# A helical minibinder against a Ruminococcus DUF2442 protein

The starting design is a three-helix, 76-residue minibinder set against a DUF2442 domain-containing protein from Ruminococcus. All structures and outcomes here are computed predictions, and real binding may differ.

Target sequence: MTIKEQAYAIIDGFTETQLRGFIDLFSKYKPESHTPVYHVVAVVPHEDYTLTVTFRDGDKKLYDMRPLIDGERAFKPYAPLIDINLFMKAHVCGSVAWSDKIDIAPEELYENGIDITEKP

Starting binder: SSFEFRIVMSYLKHRGRKVAREHLRSGSVSEEAFERLFEAVLGVLADFLKENPEYLKDPELLLRVIADVMSEVYSQ

Predicted structure:
């Protein structure tokens, strides 16, 4: 059994079309690995569940985590962050992290944060 | 929704890569091969989630699928 066939067999709940798409995509895939990597150098969490995030290139973004924590658009992995003591432990670990299991993509912070960079 | 899909896919890409690497020893596969397989798995999951959006509510299951698929592929 090829590696592709084994991956096909494991994906429980996928339709035949989706599994076929997996095999075809893997065989012909050209990576998007040229995606820019945003490097976070500092984070300041705020008591209103926002983050000020500074990137290596000097850009600063304000990102609002509240909708992801307990709003209509809450995302289960971020639910523990409603505990303000945990939220305030935000730190740089490759990106912004609060624990071993709770972190957020730097691309999300950069692309969907509000630009607050002070311009000369 | 497009917002929920974006958040889930961003999470799977970032968090899923870490989880997948934890299940695979770096010496068992080249970095290029790892990235090609991971991106393929993400592509299939993206298509699946577009057709089955109820699974957007269960990111822990989706991470487990990524880990299991990656681990099974490399266990051979």
């Amino acid at each position: 059994m090829t590696i592709k066939e084994q991956a096909y067999a494991i994906i429980d709940g996928f339709t035949e079309t989706q599994l076929r798409g997996f095999i075809d995509l893997f065989s012909k895939y050209k990576p998007e690995s040229h995606t820019p990597v945003y490097h976070v150098v500092a984070v300041v969490p705020h008591e209103d569940y926002t983050l000020t995030v500074t990137f290596r290139d000097g850009d600063k973004k304000l990102y609002d985590m509240r909708p992801l924590i307990d709003g209509e658009r809450a995302f289960k992995p971020y639910a523990p962050l409603i505990d303000i003591n945990l939220f305030m432990k935000a730190h740089v670990c490759g990106s912004v992290a609060w624990s071993d299991k709770i972190d957020i993509a730097p691309e999300e912070l950069y692309e969907n944060g509000i630009d607050i960079t002070e311009k000369p | 929704s497009s917002f929920e899909f974006r958040i889930v896919m961003s999470y799977l890409k970032h968090r899923g890569r870490k989880v997948a690497r934890e299940h695979l020893r770096s010496g068992s596969v080249s970095e290029e091969a790892f990235e090609r397989l991971f991106e393929a798995v993400l592509g299939v999951l993206a298509d699946f989630l577009k057709e089955n959006p109820e699974y957007l509510k269960d990111p822990e299951l989706l991470l487990r699928v990524i880990a299991d698929v990656m681990s099974e592929v490399y266990s051979q």

Binder helix 1 lays F3, I7, V8 and Y11 across a hydrophobic patch formed by target L68, F75 and P77. On either side, binder R6 pairs with target E108, and binder R15 and K18 with target D103. Helix 2 covers target F14, F22 and F26, while helix 3 reaches target I10 and I11.

## Helices 1 and 2 and the aromatic surfaces

The first candidate, Y11L with D47N and F48S, is expected to hurt greatly. Binder Y11 originally rests on target F75 and P77, and binder F48 on target F14 and Q18, while D47 has no stable partner. The model cannot place the variant reliably, perhaps because two aromatic rings go at once.

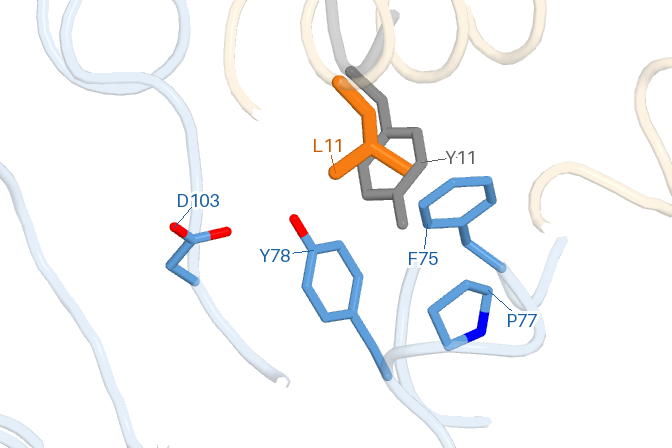
Y11L near target F75 and P77, with the old side chain gray, the new one orange and target residues blue. Only one of the repeated predictions is pictured each time, with dashes for its possible hydrogen bonds; the text counts only contacts that most of the models share.

K13D, G43E and V44F together are expected to help, and this candidate becomes the incumbent, the design that further mutations build on. Binder position 13 trades a glancing contact with target T35 for one with H34. Binder E43 and F44 have no stable contacts, although G43 grazed target L25 and V44 lay against target F14 and F22. These contacts do not explain the gain.

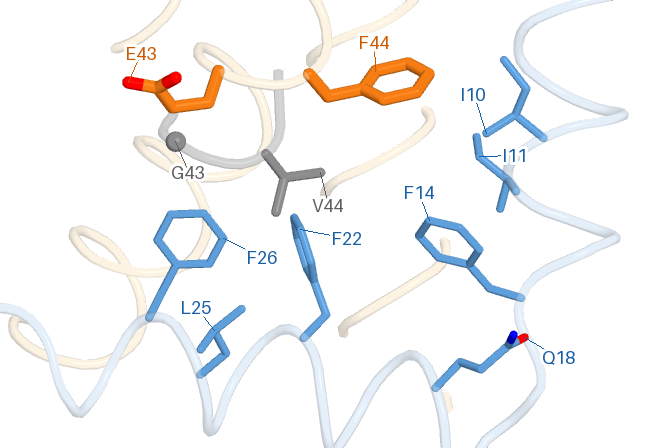
V44F and G43E with target F14, F22 and L25.

Adding R6S, A40W and F44L makes binding far less likely, by the model, and leaves no reliable placement. Serine cannot reproduce binder R6's salt bridge to target E108, and tryptophan may be too bulky where binder A40 meets target F26. Neither effect can be separated from F44L.

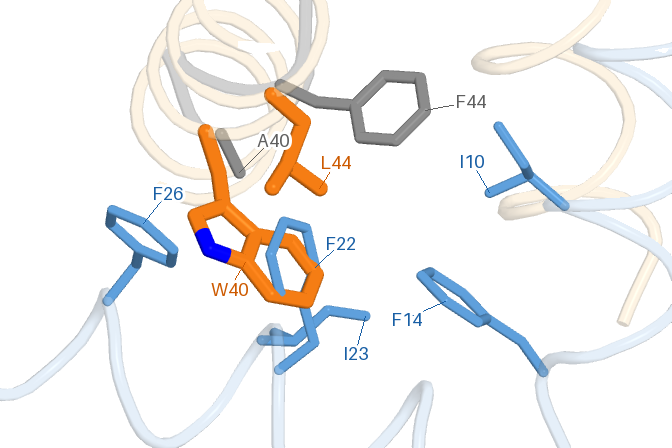
A40W and F44L near target F22 and F26, with the variant laid onto the earlier design's pose.

R6Q, D68N and E72S are expected to hurt. Binder R6's salt bridge to target E108 and hydrogen bond to N112 give way to faint contacts from the neutral glutamine. Binder I7 also loses target F75, and binder H14 its hydrogen bond to target D103. Binder positions 68 and 72 contribute little before or after, so R6Q is the likeliest cause.

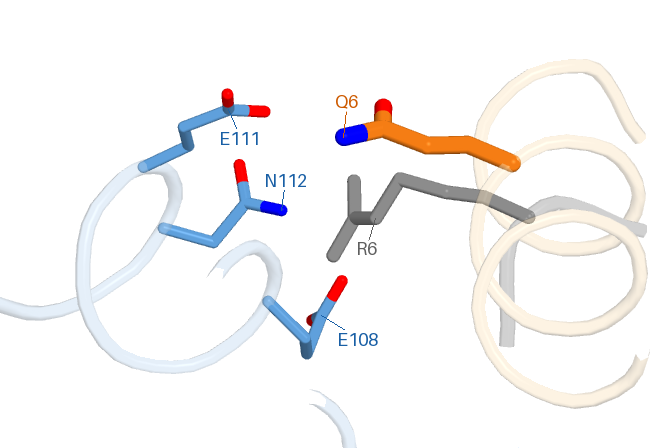
R6Q beside target E108, E111 and N112.

With E39Q, L49V and Y55Q, the model finds binding more likely, and all three are carried forward. Binder E39 had hydrogen-bonded to target H34, whereas Q39 only grazes target Y29; positions 49 and 55 have no lasting contacts either way. The benefit may be indirect: binder F48 now meets target I10, and binder K57, in a loop, hydrogen-bonds to the target backbone at E72 and K76.

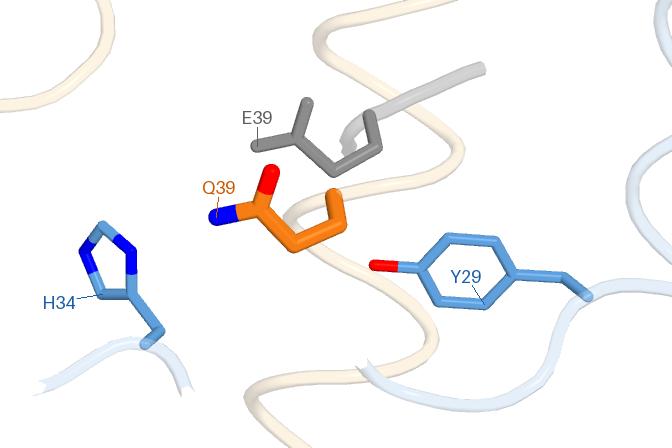
E39Q with target Y29 and H34.

I7D, H14V and A40Y are expected to hurt badly, and the binder's position becomes uncertain. Aspartate puts a charge where binder I7 sits against target L68, F75 and the acidic E108. Valine cannot make binder H14's hydrogen bond to target D103. Tyrosine, like tryptophan earlier, may crowd target F22 and F26.

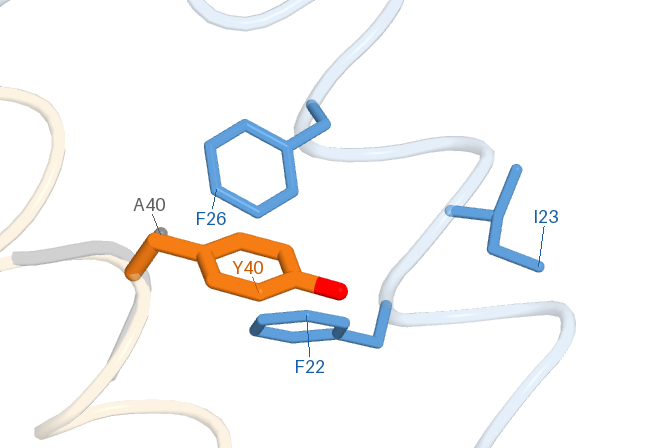
A40Y near target F22 and F26, with the variant laid onto the earlier design's pose.

## Helix 1, the hydrophobic patch and its charged rim

The candidate carrying S1D, F3L and L62I is much less likely to bind, by the model. Binder F3 spans target L68 and R73, but the smaller leucine reaches only R73. The other two mutations remove faint contacts with target R73 and I10, and binder A40 leaves target F26. Thinner hydrophobic coverage is a plausible cause.

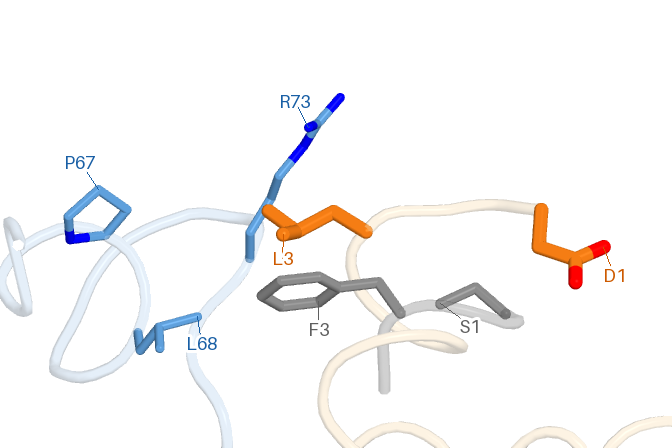
F3L and S1D near target L68 and R73.

A large predicted loss follows R6F, R15E and Q39Y, with no dependable placement. The binder's arginines had formed salt bridges to target E108 and D103; one charge is now removed and the other reversed, probably repelling D103. Binder Q39 had only skimmed target Y29.

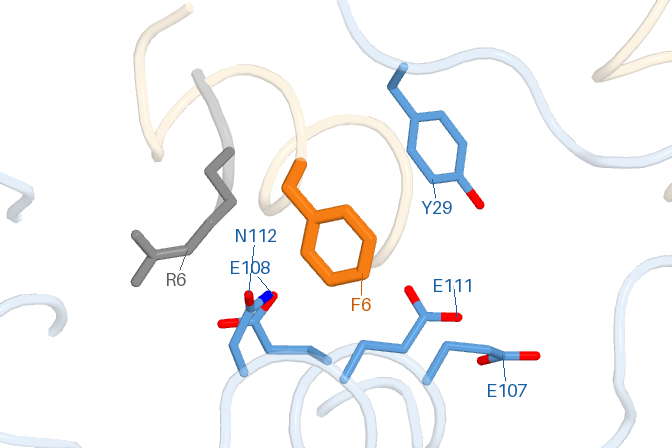
R6F beside target E108 and N112.

E4D, I7M and E72Y are expected to hurt considerably. The shorter aspartate keeps little of binder E4's contact with target R73, and methionine retains target L68 and E108 but misses F75. Binder position 72 remains unengaged. A new contact between binder L61 and target A7 apparently fails to compensate.

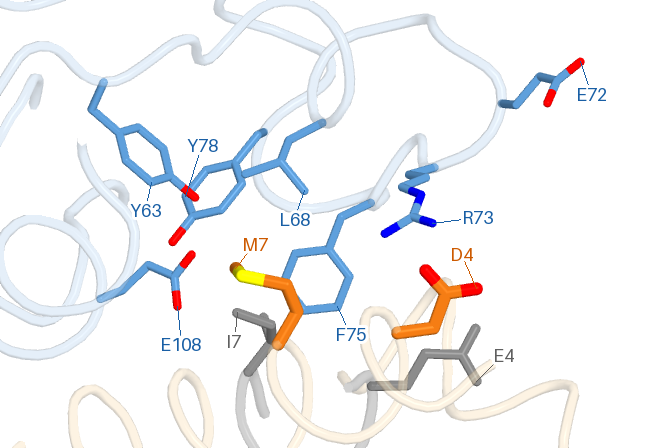
I7M and E4D among target L68, R73, F75 and E108.

I7V, R64V and E72D lower the modelled likelihood of binding. Binder V7 still meets target L68 and F75 but, one carbon smaller, loses E108. That may outweigh the new contacts of binder V64 with target A7 and binder L61 with target I3. Binder position 72 again lacks a stable partner.

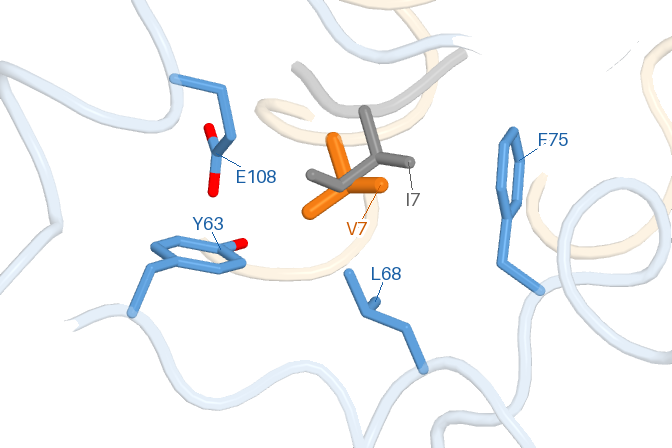
I7V with target L68, F75 and E108.

Combining F3L, I7M and E43D is also expected to hurt. Methionine here keeps isoleucine's partners and adds target Y78, but binder L3 again misses target L68, and D43 drops a faint contact with target Y29. Binder R6, H14 and F44 lose contacts with target N112, D103 and F22, respectively, suggesting a wider loosening.

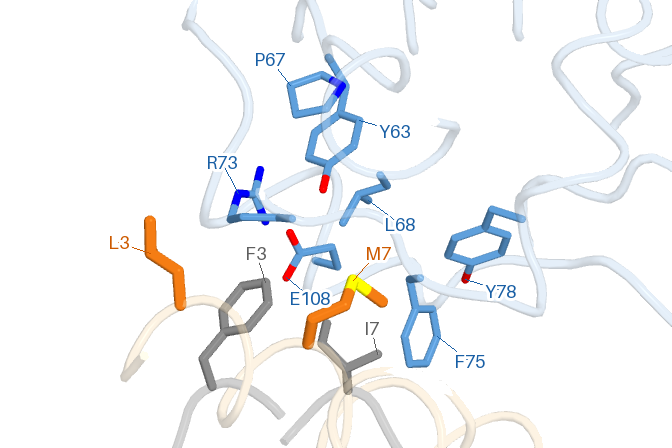
I7M and F3L among target L68, R73, F75 and Y78.

F3P, E4R and I7S leave the design far less likely to bind, by the model, and without a trustworthy placement. Proline removes the ring lying on target L68, arginine brings a like charge toward target R73, and serine offers target F75 little hydrophobic surface. Any of these could contribute.

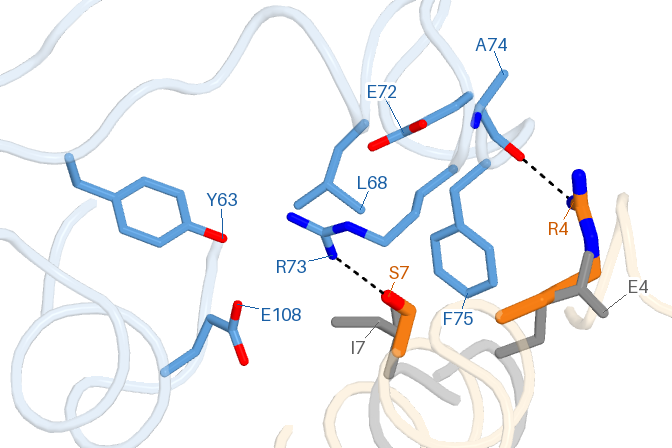
I7S and E4R near target L68, R73 and F75.

For R6M, R15W and E43L, the prediction is a steep loss, and the binding position is unresolved. Binder E43 had merely brushed target Y29, while the arginines paired with target E108 and D103. Large neutral side chains seem to be poor substitutes for those charges.

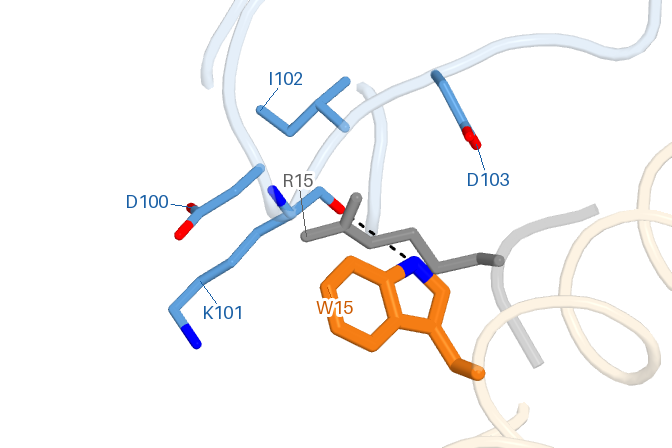
R15W beside target D100, K101 and D103.

E4W, I7Y and D47T are expected to hurt severely, again with no reliable placement. Binder D47 had no lasting contact, but the two large rings may not fit where binder E4 meets target R73 and binder I7 tucks against target L68 and F75.

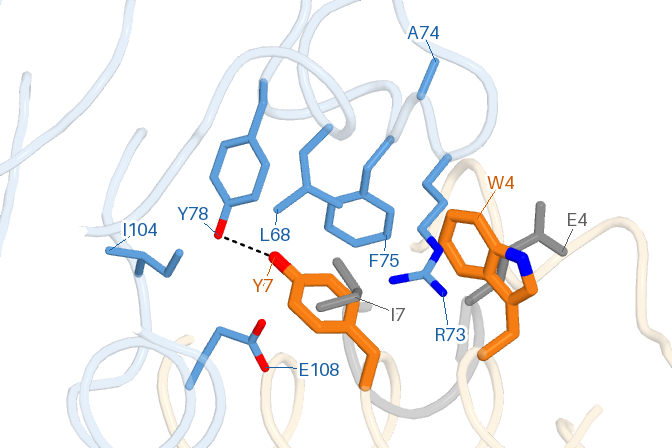
I7Y and E4W near target L68, R73 and F75.

## Helices 2 and 3 and the target's N-terminal region

V8T, F44V and D68I make binding much less likely, by the model. Threonine keeps little of binder V8's packing against target F75. In the incumbent, binder F44 now lies on target F14 and F22, and valine retains only F22. Binder I68 just grazes target A7. The binder's K57 and D58 also lose loop contacts with target E72 and K76, so the damage may have several sources.

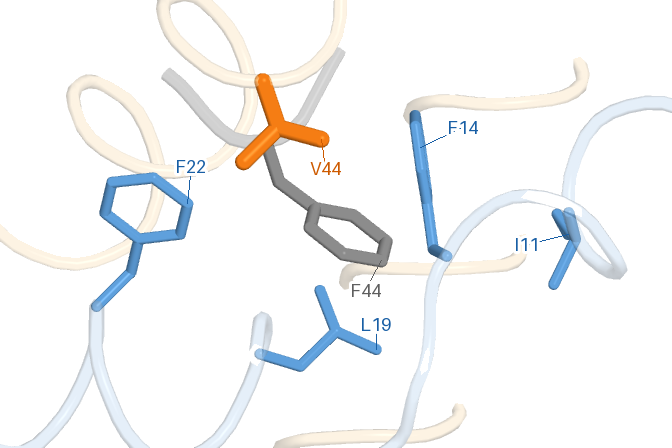
F44V with target F14 and F22.

R64Q, D68I and Y74F are expected to help, giving a new incumbent. None of these positions had a stable contact. Now binder Q64 rests on target A7 and binder I68 on target Y8 and I11, while F74 remains unengaged. Binder F44 gains target I10, binder L61 gains target A7, and binder E72 hydrogen-bonds to target Y8, although binder A40 and F44 lose target F26 and F22, respectively. Uncharged side chains may suit this largely nonpolar target helix, but D68I also appears in the preceding candidate, so it does not guarantee a gain.

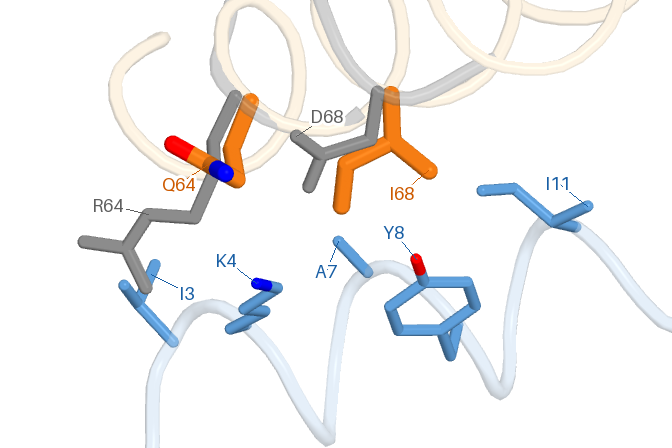
D68I and R64Q near target A7, Y8 and I11, with the old binder laid onto the new pose.

## The whole interface

This incumbent is the best design overall, predicted to be far more likely to bind than the start and placed with confidence. It carries K13D, E39Q, G43E, V44F, L49V, Y55Q, R64Q, D68I and Y74F.

Final binder: SSFEFRIVMSYLDHRGRKVAREHLRSGSVSEEAFERLFQAVLEFLADFVKENPEQLKDPELLLQVIAIVMSEVFSQ

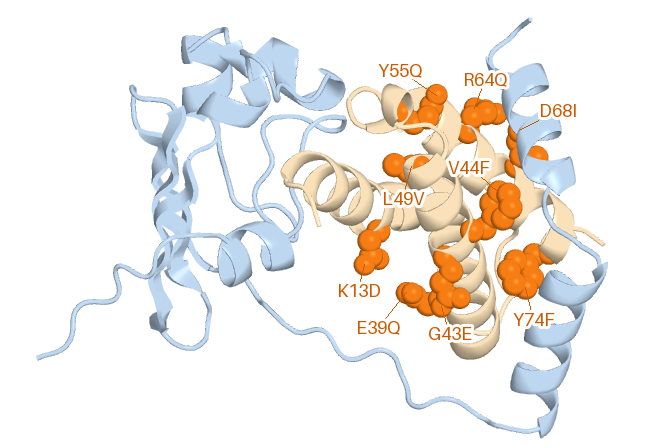
The final complex, with the target pale blue, the binder pale orange and side chains that differ from the start shown as orange spheres.

Because mutations always come in groups, preferences at single positions are inferences. On binder helix 1, the predictions favor hydrophobic F3, I7, V8 and Y11 over target L68, F75 and P77, with every candidate that replaces I7 faring worse. They also favor positive R6 facing target E108, and H14 with positive R15 and K18 around target D103.

Elsewhere on the binder, they favor a small residue at 40, aromatic rings at 44 and 48, a K57 and D58 loop that holds target K76, and uncharged residues at 64 and 68 against target A7, Y8 and I11. They disfavor neutralizing or reversing the charges of binder R6 and R15, making its hydrophobic face smaller or more polar, and placing bulky rings at binder positions 7 and 40.